# Side-chain swaps in an antibody Fv against a concanavalin A-like lectin/glucanase

The target is a concanavalin A-like lectin/glucanase from Agaricomycetes: MRSFLFLFYLLSLAAAADWYTVEWDATTFTAMSGDMLVPDLPTPGGTPYVWPGLQSNNGVLQAVLDGRSGTWWIGDGFYGTPSLSWGNGFNVYPGDTVHFEFSVSGTEWTCTLSSGSSSASTVLNVTGSTMNRAIFAVELYDVAFDFGPIIYSNIKITATTAASGWCGSWPHLGSYPFTVTGTTASGNICSIASIRQNSAT

The starting Fv, with VH and VL each numbered sequentially: VH: EVQLVQSGAEVKKPGSSVKVSCKASGGTFRNYEISWVRQAPGQGLEWMGAIFPALWIANYAQKFQGRVTITADESTSTAYMELSSLRSEDTAVYYCARSGRFDPSGPYWGQGTLVTVSS VL: NFMLTQPHSVSESPGKTVTISCTRSSGSTRPFLVQWYQQRPGSAPTTVIYENNKRPSGVPDRFSGSIDSSSNSASLTISGLKTEDEADYYCQSDDGSSNHWVFGGGTKLTVL

A model of the two together, with the target as the first chain:
Amino acid sequence: MRSFLFLFYLLSLAAAADWYTVEWDATTFTAMSGDMLVPDLPTPGGTPYVWPGLQSNNGVLQAVLDGRSGTWWIGDGFYGTPSLSWGNGFNVYPGDTVHFEFSVSGTEWTCTLSSGSSSASTVLNVTGSTMNRAIFAVELYDVAFDFGPIIYSNIKITATTAASGWCGSWPHLGSYPFTVTGTTASGNICSIASIRQNSAT
Amino acid sequence: EVQLVQSGAEVKKPGSSVKVSCKASGGTFRNYEISWVRQAPGQGLEWMGAIFPALWIANYAQKFQGRVTITADESTSTAYMELSSLRSEDTAVYYCARSGRFDPSGPYWGQGTLVTVSS
Amino acid sequence: NFMLTQPHSVSESPGKTVTISCTRSSGSTRPFLVQWYQQRPGSAPTTVIYENNKRPSGVPDRFSGSIDSSSNSASLTISGLKTEDEADYYCQSDDGSSNHWVFGGGTKLTVL
Repeated sequence: MRSFLFLFYLLSLAAAADWYTVEWDATTFTAMSGDMLVPDLPTPGGTPYVWPGLQSNNGVLQAVLDGRSGTWWIGDGFYGTPSLSWGNGFNVYPGDTVHFEFSVSGTEWTCTLSSGSSSASTVLNVTGSTMNRAIFAVELYDVAFDFGPIIYSNIKITATTAASGWCGSWPHLGSYPFTVTGTTASGNICSIASIRQNSAT
Repeated sequence: EVQLVQSGAEVKKPGSSVKVSCKASGGTFRNYEISWVRQAPGQGLEWMGAIFPALWIANYAQKFQGRVTITADESTSTAYMELSSLRSEDTAVYYCARSGRFDPSGPYWGQGTLVTVSS
Repeated sequence: NFMLTQPHSVSESPGKTVTISCTRSSGSTRPFLVQWYQQRPGSAPTTVIYENNKRPSGVPDRFSGSIDSSSNSASLTISGLKTEDEADYYCQSDDGSSNHWVFGGGTKLTVL
């Protein structure tokens, strides 16, 4: 009875976490911008995060579309080291478009979000970080990906290196279909007309 | 089901290092934050730091910066905590705990690893 | 210093209700998001409440959580107390950046 009694205590339902990403890798990214179409609301009861971001070895600068409690909220911040307070955000609704921008001067990242008449701007002093991954993530805890597609448009990603070296290759995680359309490398800028991350059928 | 299984108890001398392992089963290892928490005898819980393998991000409590290193091996679904320059006040039970990075929904705890630092 | 303060001990009789408080030492602009852990003697902690008021599967509904943002406080309420509820209870939250964990000092619950 020893192992089976212990097992009964361990049968609590764990949070299931799934990640679906489309990514770009370069030595150093210095800016990213685009438009995100706010998707339908997910099935209630879990935690869906949808976000574009720039990642380093020490953290991730992200604009998080937070779908907890059956509503969408958009806000930006840096998760990692150094520990920095998150910026202000605002509610958004299915069918809205969120414009996001990240840019750096020295170690100071400026993060701006806007949708209609709502906007927020945050300055984050991200010391000791070199952003080497641009990432478009669907991050799910106890919720199925049943609320897609996630659609980004008018995307620009800027690095310190020529975009012809990295713009045409987008590593990804997860098994859901996606498309990347209209990539153009010009100087250090990768322009992407659309990213579409499809949900379960 | 989620299980976190830690390495066995250790006895260490002052000035040495200890490396505790935490093997996770259930769910996708890289998608969860693994935190390390210690508890000295008769004391409360103290957070030491965490790793989020999906993003290769490790964060440390200020008290432990410079002495603690937290790593993960995705191929074995195992997180590690190494504490160096051990002192007698580092005698504690060391726990790992798994959660989501913004949403600590239902963190699951390992069984604990007793580390005793004595001369 | 960001701190979470709990009473050192509470006691109550079987069948009764107890409430354990957790107070944040300074106001943060982020919402107060609190987890509660139960630790029986000689055992690892287990989660009884997460995200202020949610229960993991397998935790009885006599455990409930609440938050009062105006006083920067959270509460764990255990109704219908049983002798098996005798344990140490810890609250936990973030440090205002959502990166680091902060624990309360713990509360010893005695069921008399």

All structures and effects on binding described here are computed predictions, not measurements.

## Asparagine in place of VL Gly96

Asparagine in place of VL Gly96, in CDR-L3, is predicted to strongly disfavor binding. The glycine only grazes target Ser85, and the variant cannot be placed reliably. So faint a contact hardly explains the loss, though the loop may need glycine's flexibility.

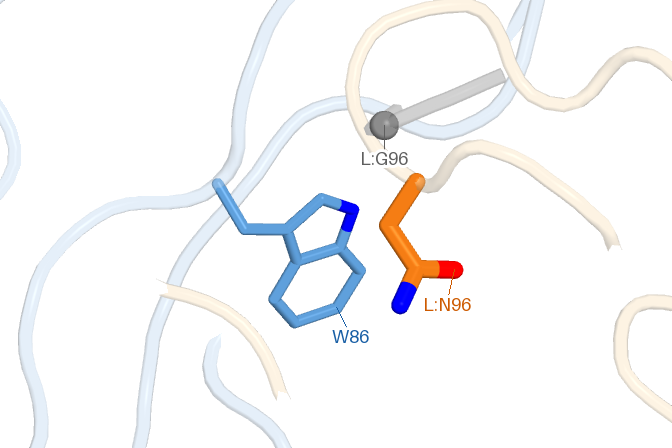
Asparagine (orange) in place of VL Gly96 (gray), overlaid on the earlier pose beside target Trp86 (blue). Here and below, any dashes link polar atoms that lie close in one sampled model; a bond that most other predictions lack is treated as absent in the text.

## Arginine in place of VH Tyr32

For arginine in place of VH Tyr32, the computed verdict is a large loss. This CDR-H1 tyrosine rests against target Ala16 and Ala17 and hydrogen-bonds to the Ala17 backbone. The variant's position is uncertain, but a flexible cation plausibly suits these small nonpolar residues poorly.

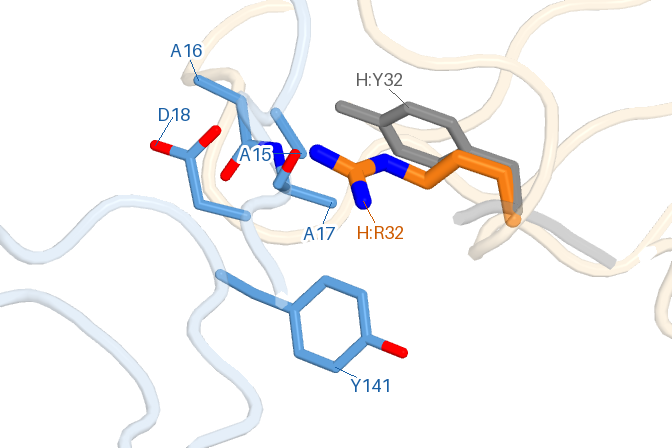
Arginine in place of VH Tyr32, overlaid on the earlier pose near target Ala16, Ala17 and Asp18.

## Tryptophan in place of VH Tyr32

With tryptophan in place of VH Tyr32, the Fv is expected to bind far less tightly. Again no dependable arrangement emerges. Aromaticity alone seems insufficient, and the fit against target Ala16 and Ala17 may depend on tyrosine's size and hydroxyl.

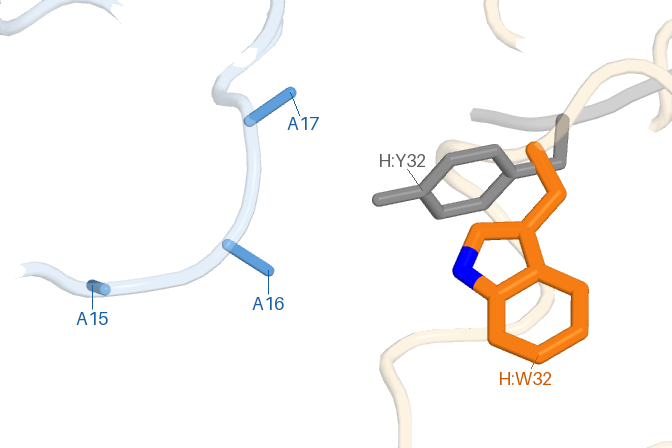
Tryptophan in place of VH Tyr32, with target Ala15, Ala16 and Ala17.

## Tyrosine in place of VL Ser97

Weaker binding is computed for tyrosine in place of VL Ser97. The CDR-L3 serine touches and hydrogen-bonds to target Ser83. A bulky ring may not fit there, although the variant's placement is too uncertain to tell.

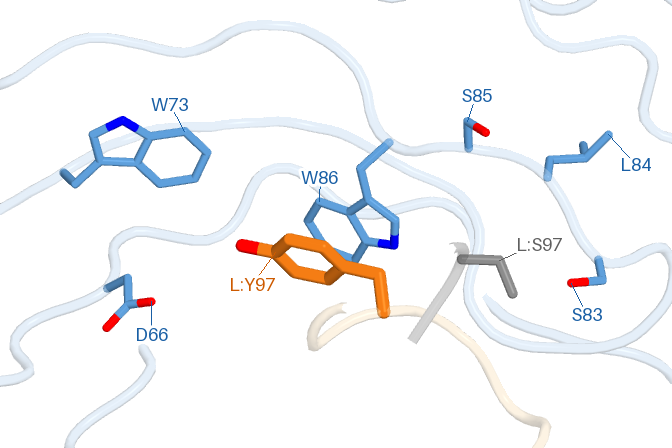
Tyrosine in place of VL Ser97, overlaid on the earlier pose near target Ser83 through Trp86.

## Serine in place of VL Asn99

Given serine in place of VL Asn99, binding is expected to improve, and this variant replaces the start as the current lead. The CDR-L3 asparagine contacts target Tyr79 and Gly80, hydrogen-bonding to the latter's backbone, whereas serine keeps only Tyr79. Elsewhere, VH Ile57 reaches target Val60, VL Ser97 meets target Trp86, and VL Arg30 forms a salt bridge with target Asp66. The shorter side chain may let neighboring loops settle closer.

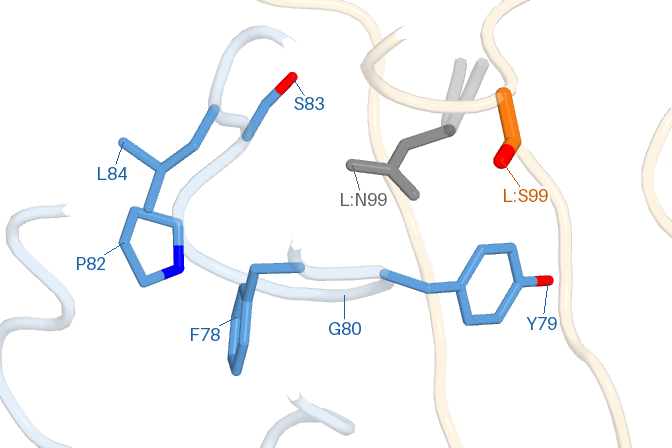
Serine in place of VL Asn99, with target Phe78, Tyr79 and Gly80.

## Leucine in place of VH Phe102

Leucine in place of VH Phe102, in CDR-H3, is predicted to strongly favor binding and is carried forward. Leucine retains the ring's contacts with target Tyr49, Tyr79 and Trp86 and adds Val64. Adjacent VH Asp103 gains a hydrogen bond to target Tyr49 and a salt bridge with target Arg68, and the VH Asn31 backbone bonds to target Tyr141, though VL Ser97 loses its packing against target Trp86. A smaller, branched hydrophobe probably fits better among these aromatics.

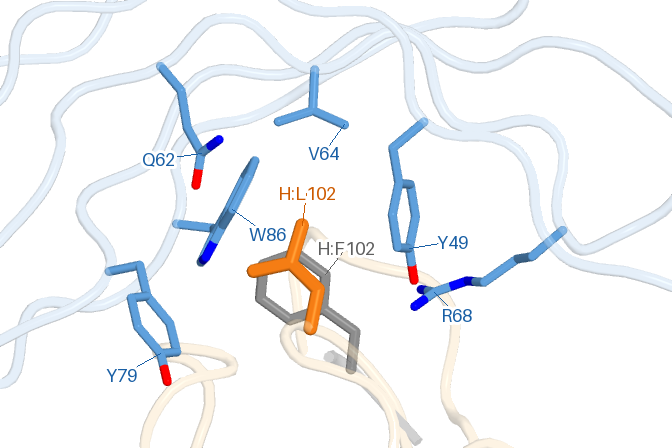
Leucine in place of VH Phe102, with target Tyr49, Val64, Tyr79 and Trp86.

## Valines in place of VH Phe52 and VL Ser97

For valines in place of VH Phe52 and VL Ser97, the predicted result is a large loss. At VH 52, in CDR-H2, valine still touches target Trp19 and Tyr79. At VL 97 it keeps a backbone bond to target Trp86 but lacks the hydroxyl to bond with target Ser83. VL Gly96 and Ser98 also lose their bonds to target Trp86. Neither swap can be blamed separately.

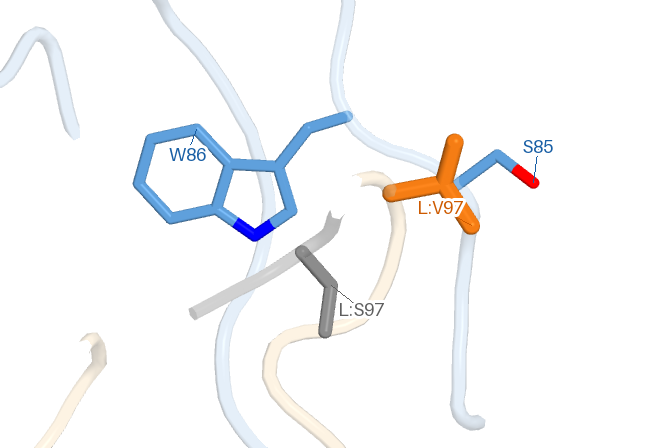
Valine in place of VL Ser97 near target Ser85 and Trp86, with the earlier binder overlaid on the new pose.

## Histidine in place of VH Arg101

With histidine in place of VH Arg101, the Fv is predicted to bind much less tightly. The CDR-H3 arginine hydrogen-bonds to target Gln62 and forms a salt bridge with target Glu139. Histidine adds contacts with target Trp19 and Trp51, but loses Gln62 and trades the salt bridge for a hydrogen bond. Reach and positive charge appear to outweigh extra packing.

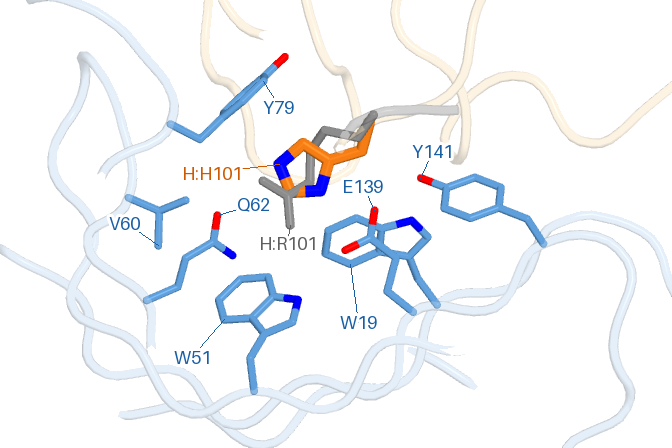
Histidine in place of VH Arg101, with target Trp19, Trp51, Gln62 and Glu139.

## Phenylalanine in place of VL Ser97

Much weaker binding is computed for phenylalanine in place of VL Ser97. The ring contacts target Gln62, Val64, Gly77, Phe78 and Trp86, but serine's hydrogen bonds to target Ser83 and Trp86 disappear. VL Gly96 also loses its backbone bond, and VH Leu102 its contact with target Val64, suggesting that the ring displaces its neighbors.

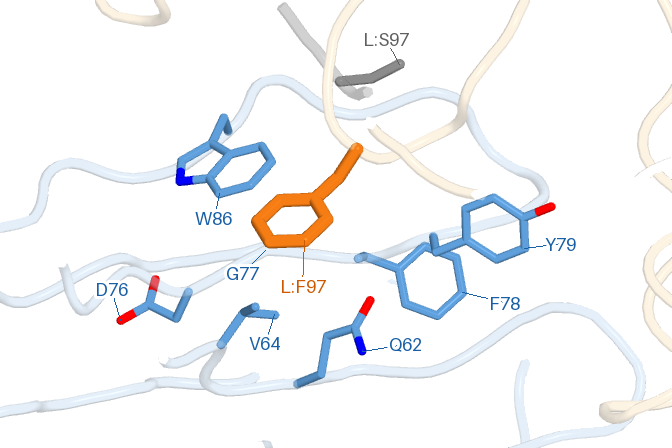
Phenylalanine in place of VL Ser97, with target Gln62, Val64, Phe78 and Trp86.

## Glutamine in place of VH Asn59

Given glutamine in place of VH Asn59, in CDR-H2, diminished binding is expected. Both amides touch target Gly80, but the longer one bonds to target Tyr79 instead of the Thr81 backbone. CDR-L3 meanwhile loses hydrogen bonds to target Ser83 and Trp86, so the added length may disturb the fit along this whole target loop.

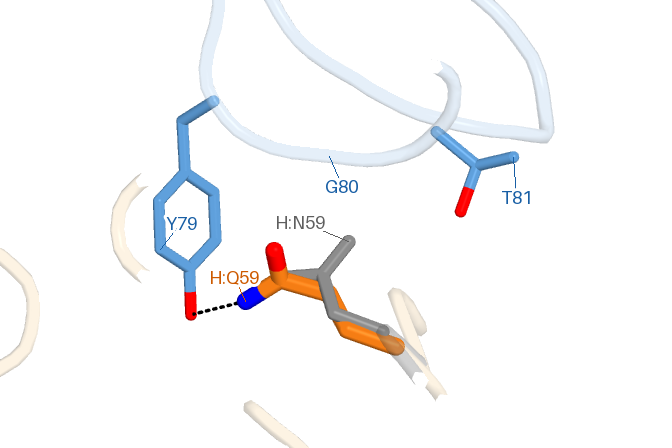
Glutamine in place of VH Asn59, with target Tyr79, Gly80 and Thr81.

## Phenylalanine in place of VL Arg30

Phenylalanine in place of VL Arg30, in CDR-L1, is predicted to heavily disfavor binding. Arginine pairs with target Asp66 and lies against target Trp73 and Trp86, while phenylalanine keeps only Trp86. Removing a positive charge near target Arg68 apparently does not compensate for the lost contacts.

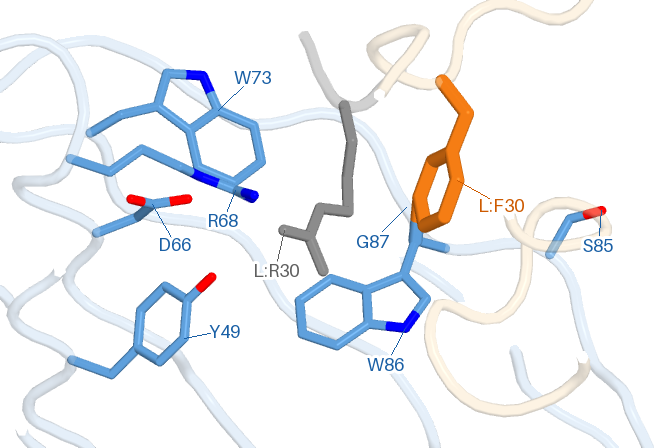
Phenylalanine in place of VL Arg30, with target Asp66, Arg68, Trp73 and Trp86.

## Asparagine in place of VL Thr29 and leucine in place of VL Glu51

For asparagine in place of VL Thr29 with leucine in place of VL Glu51, the computed verdict is a gain, and both join the current lead. In CDR-L1, asparagine preserves threonine's bond to the target Trp86 backbone, extends its packing from target Asn88 to Trp86 and Gly87, and hydrogen-bonds to Asn88. In CDR-L2, glutamate only brushes target Thr47 and Arg68, and leucine makes no lasting contact. The amide offers the more visible explanation, but neither swap is tested alone.

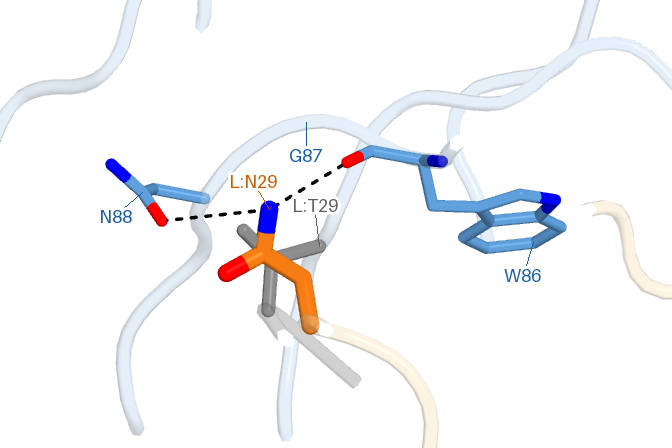
Asparagine in place of VL Thr29, with target Trp86, Gly87 and Asn88.

## Threonine in place of VL Ser97

With threonine in place of VL Ser97, the Fv is expected to bind less tightly. In the current lead, serine touches target Ser83 and bonds through its backbone to target Trp86, whereas threonine contacts only target Leu84. Even one added methyl seems to be too much here.

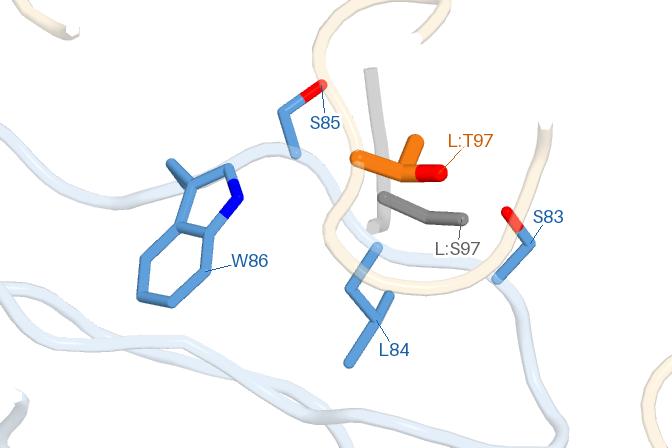
Threonine in place of VL Ser97, with target Ser83 through Trp86.

## Asparagine in place of VH Asp103 and serine in place of VL His100

Weaker binding is computed for asparagine in place of VH Asp103 with serine in place of VL His100. The CDR-H3 aspartate hydrogen-bonds to target Thr47, pairs with Arg68 and touches Tyr49 and Tyr141. The CDR-L3 histidine bonds to the target Gly80 backbone and touches Ser83. Neither replacement holds a stable contact, and the Fv shifts. Lost charge may contribute, but the two effects cannot be separated.

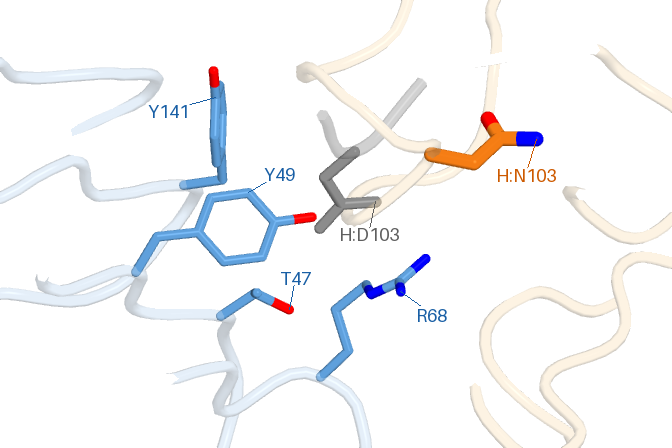
Asparagine in place of VH Asp103, with target Thr47, Tyr49, Arg68 and Tyr141.

## Histidine in place of VL Gly96

Given histidine in place of VL Gly96, binding is expected to diminish. Glycine's backbone bond to target Trp86 gives way to a hydrogen bond with target Arg68. The Fv moves, and VH Leu55 loses its packing against target Trp19 and its bond to target Gln55. As with asparagine, a side chain here may distort the loop.

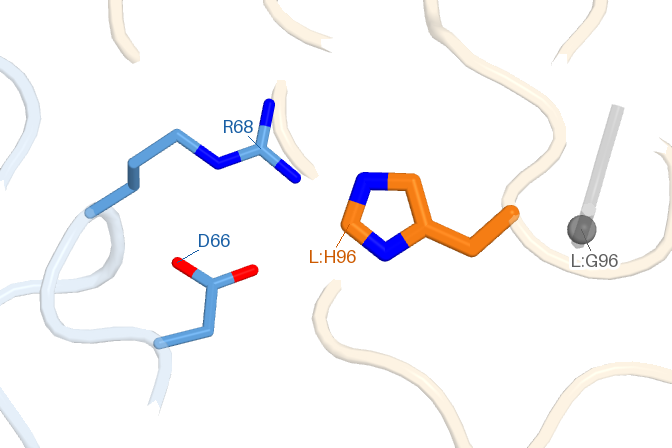
Histidine in place of VL Gly96 near target Asp66 and Arg68, with the earlier binder overlaid on the new pose.

## What the predictions favor

The best design carries leucine in place of VH Phe102 and, in VL, asparagine in place of Thr29, leucine in place of Glu51 and serine in place of Asn99. It is predicted to bind far better than the start, with a confidently modelled interface.

Its sequence is: VH: EVQLVQSGAEVKKPGSSVKVSCKASGGTFRNYEISWVRQAPGQGLEWMGAIFPALWIANYAQKFQGRVTITADESTSTAYMELSSLRSEDTAVYYCARSGRLDPSGPYWGQGTLVTVSS VL: NFMLTQPHSVSESPGKTVTISCTRSSGSNRPFLVQWYQQRPGSAPTTVIYLNNKRPSGVPDRFSGSIDSSSNSASLTISGLKTEDEADYYCQSDDGSSSHWVFGGGTKLTVL

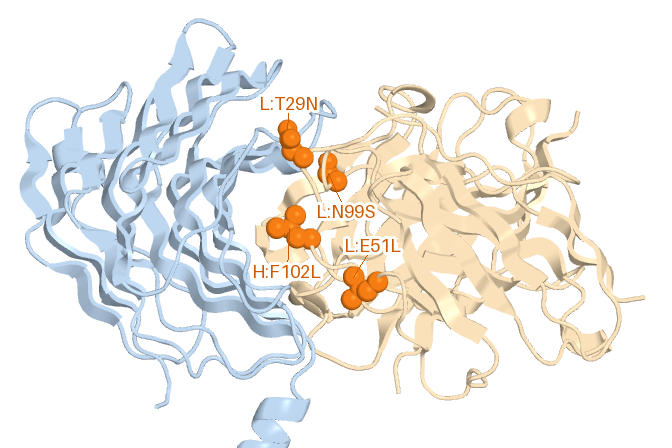
The final complex, with the target pale blue, the binder pale orange and side chains that differ from the start as orange spheres.

In CDR-H3, the predictions favor a moderately sized hydrophobe between two charges: VH Leu102 against target Tyr49, VH Arg101 paired with target Glu139 and, less certainly, VH Asp103 paired with target Arg68. They also favor tyrosine at VH 32 beside target Ala17 and a short amide at VH 59 beside target Gly80 and Thr81, while VH Phe52 and Leu55 cover target Trp19.

Along the target stretch from Tyr79 to Asn88, they favor compact residues that hydrogen-bond through backbone or side chain: VL Gly96, Ser97, Ser99 and possibly Asn29, with VL Arg30 retained against target Trp86. They argue against enlarging VL 96 or 97, lengthening VH 59, or exchanging either interface arginine for a ring, even one that touches more of the target.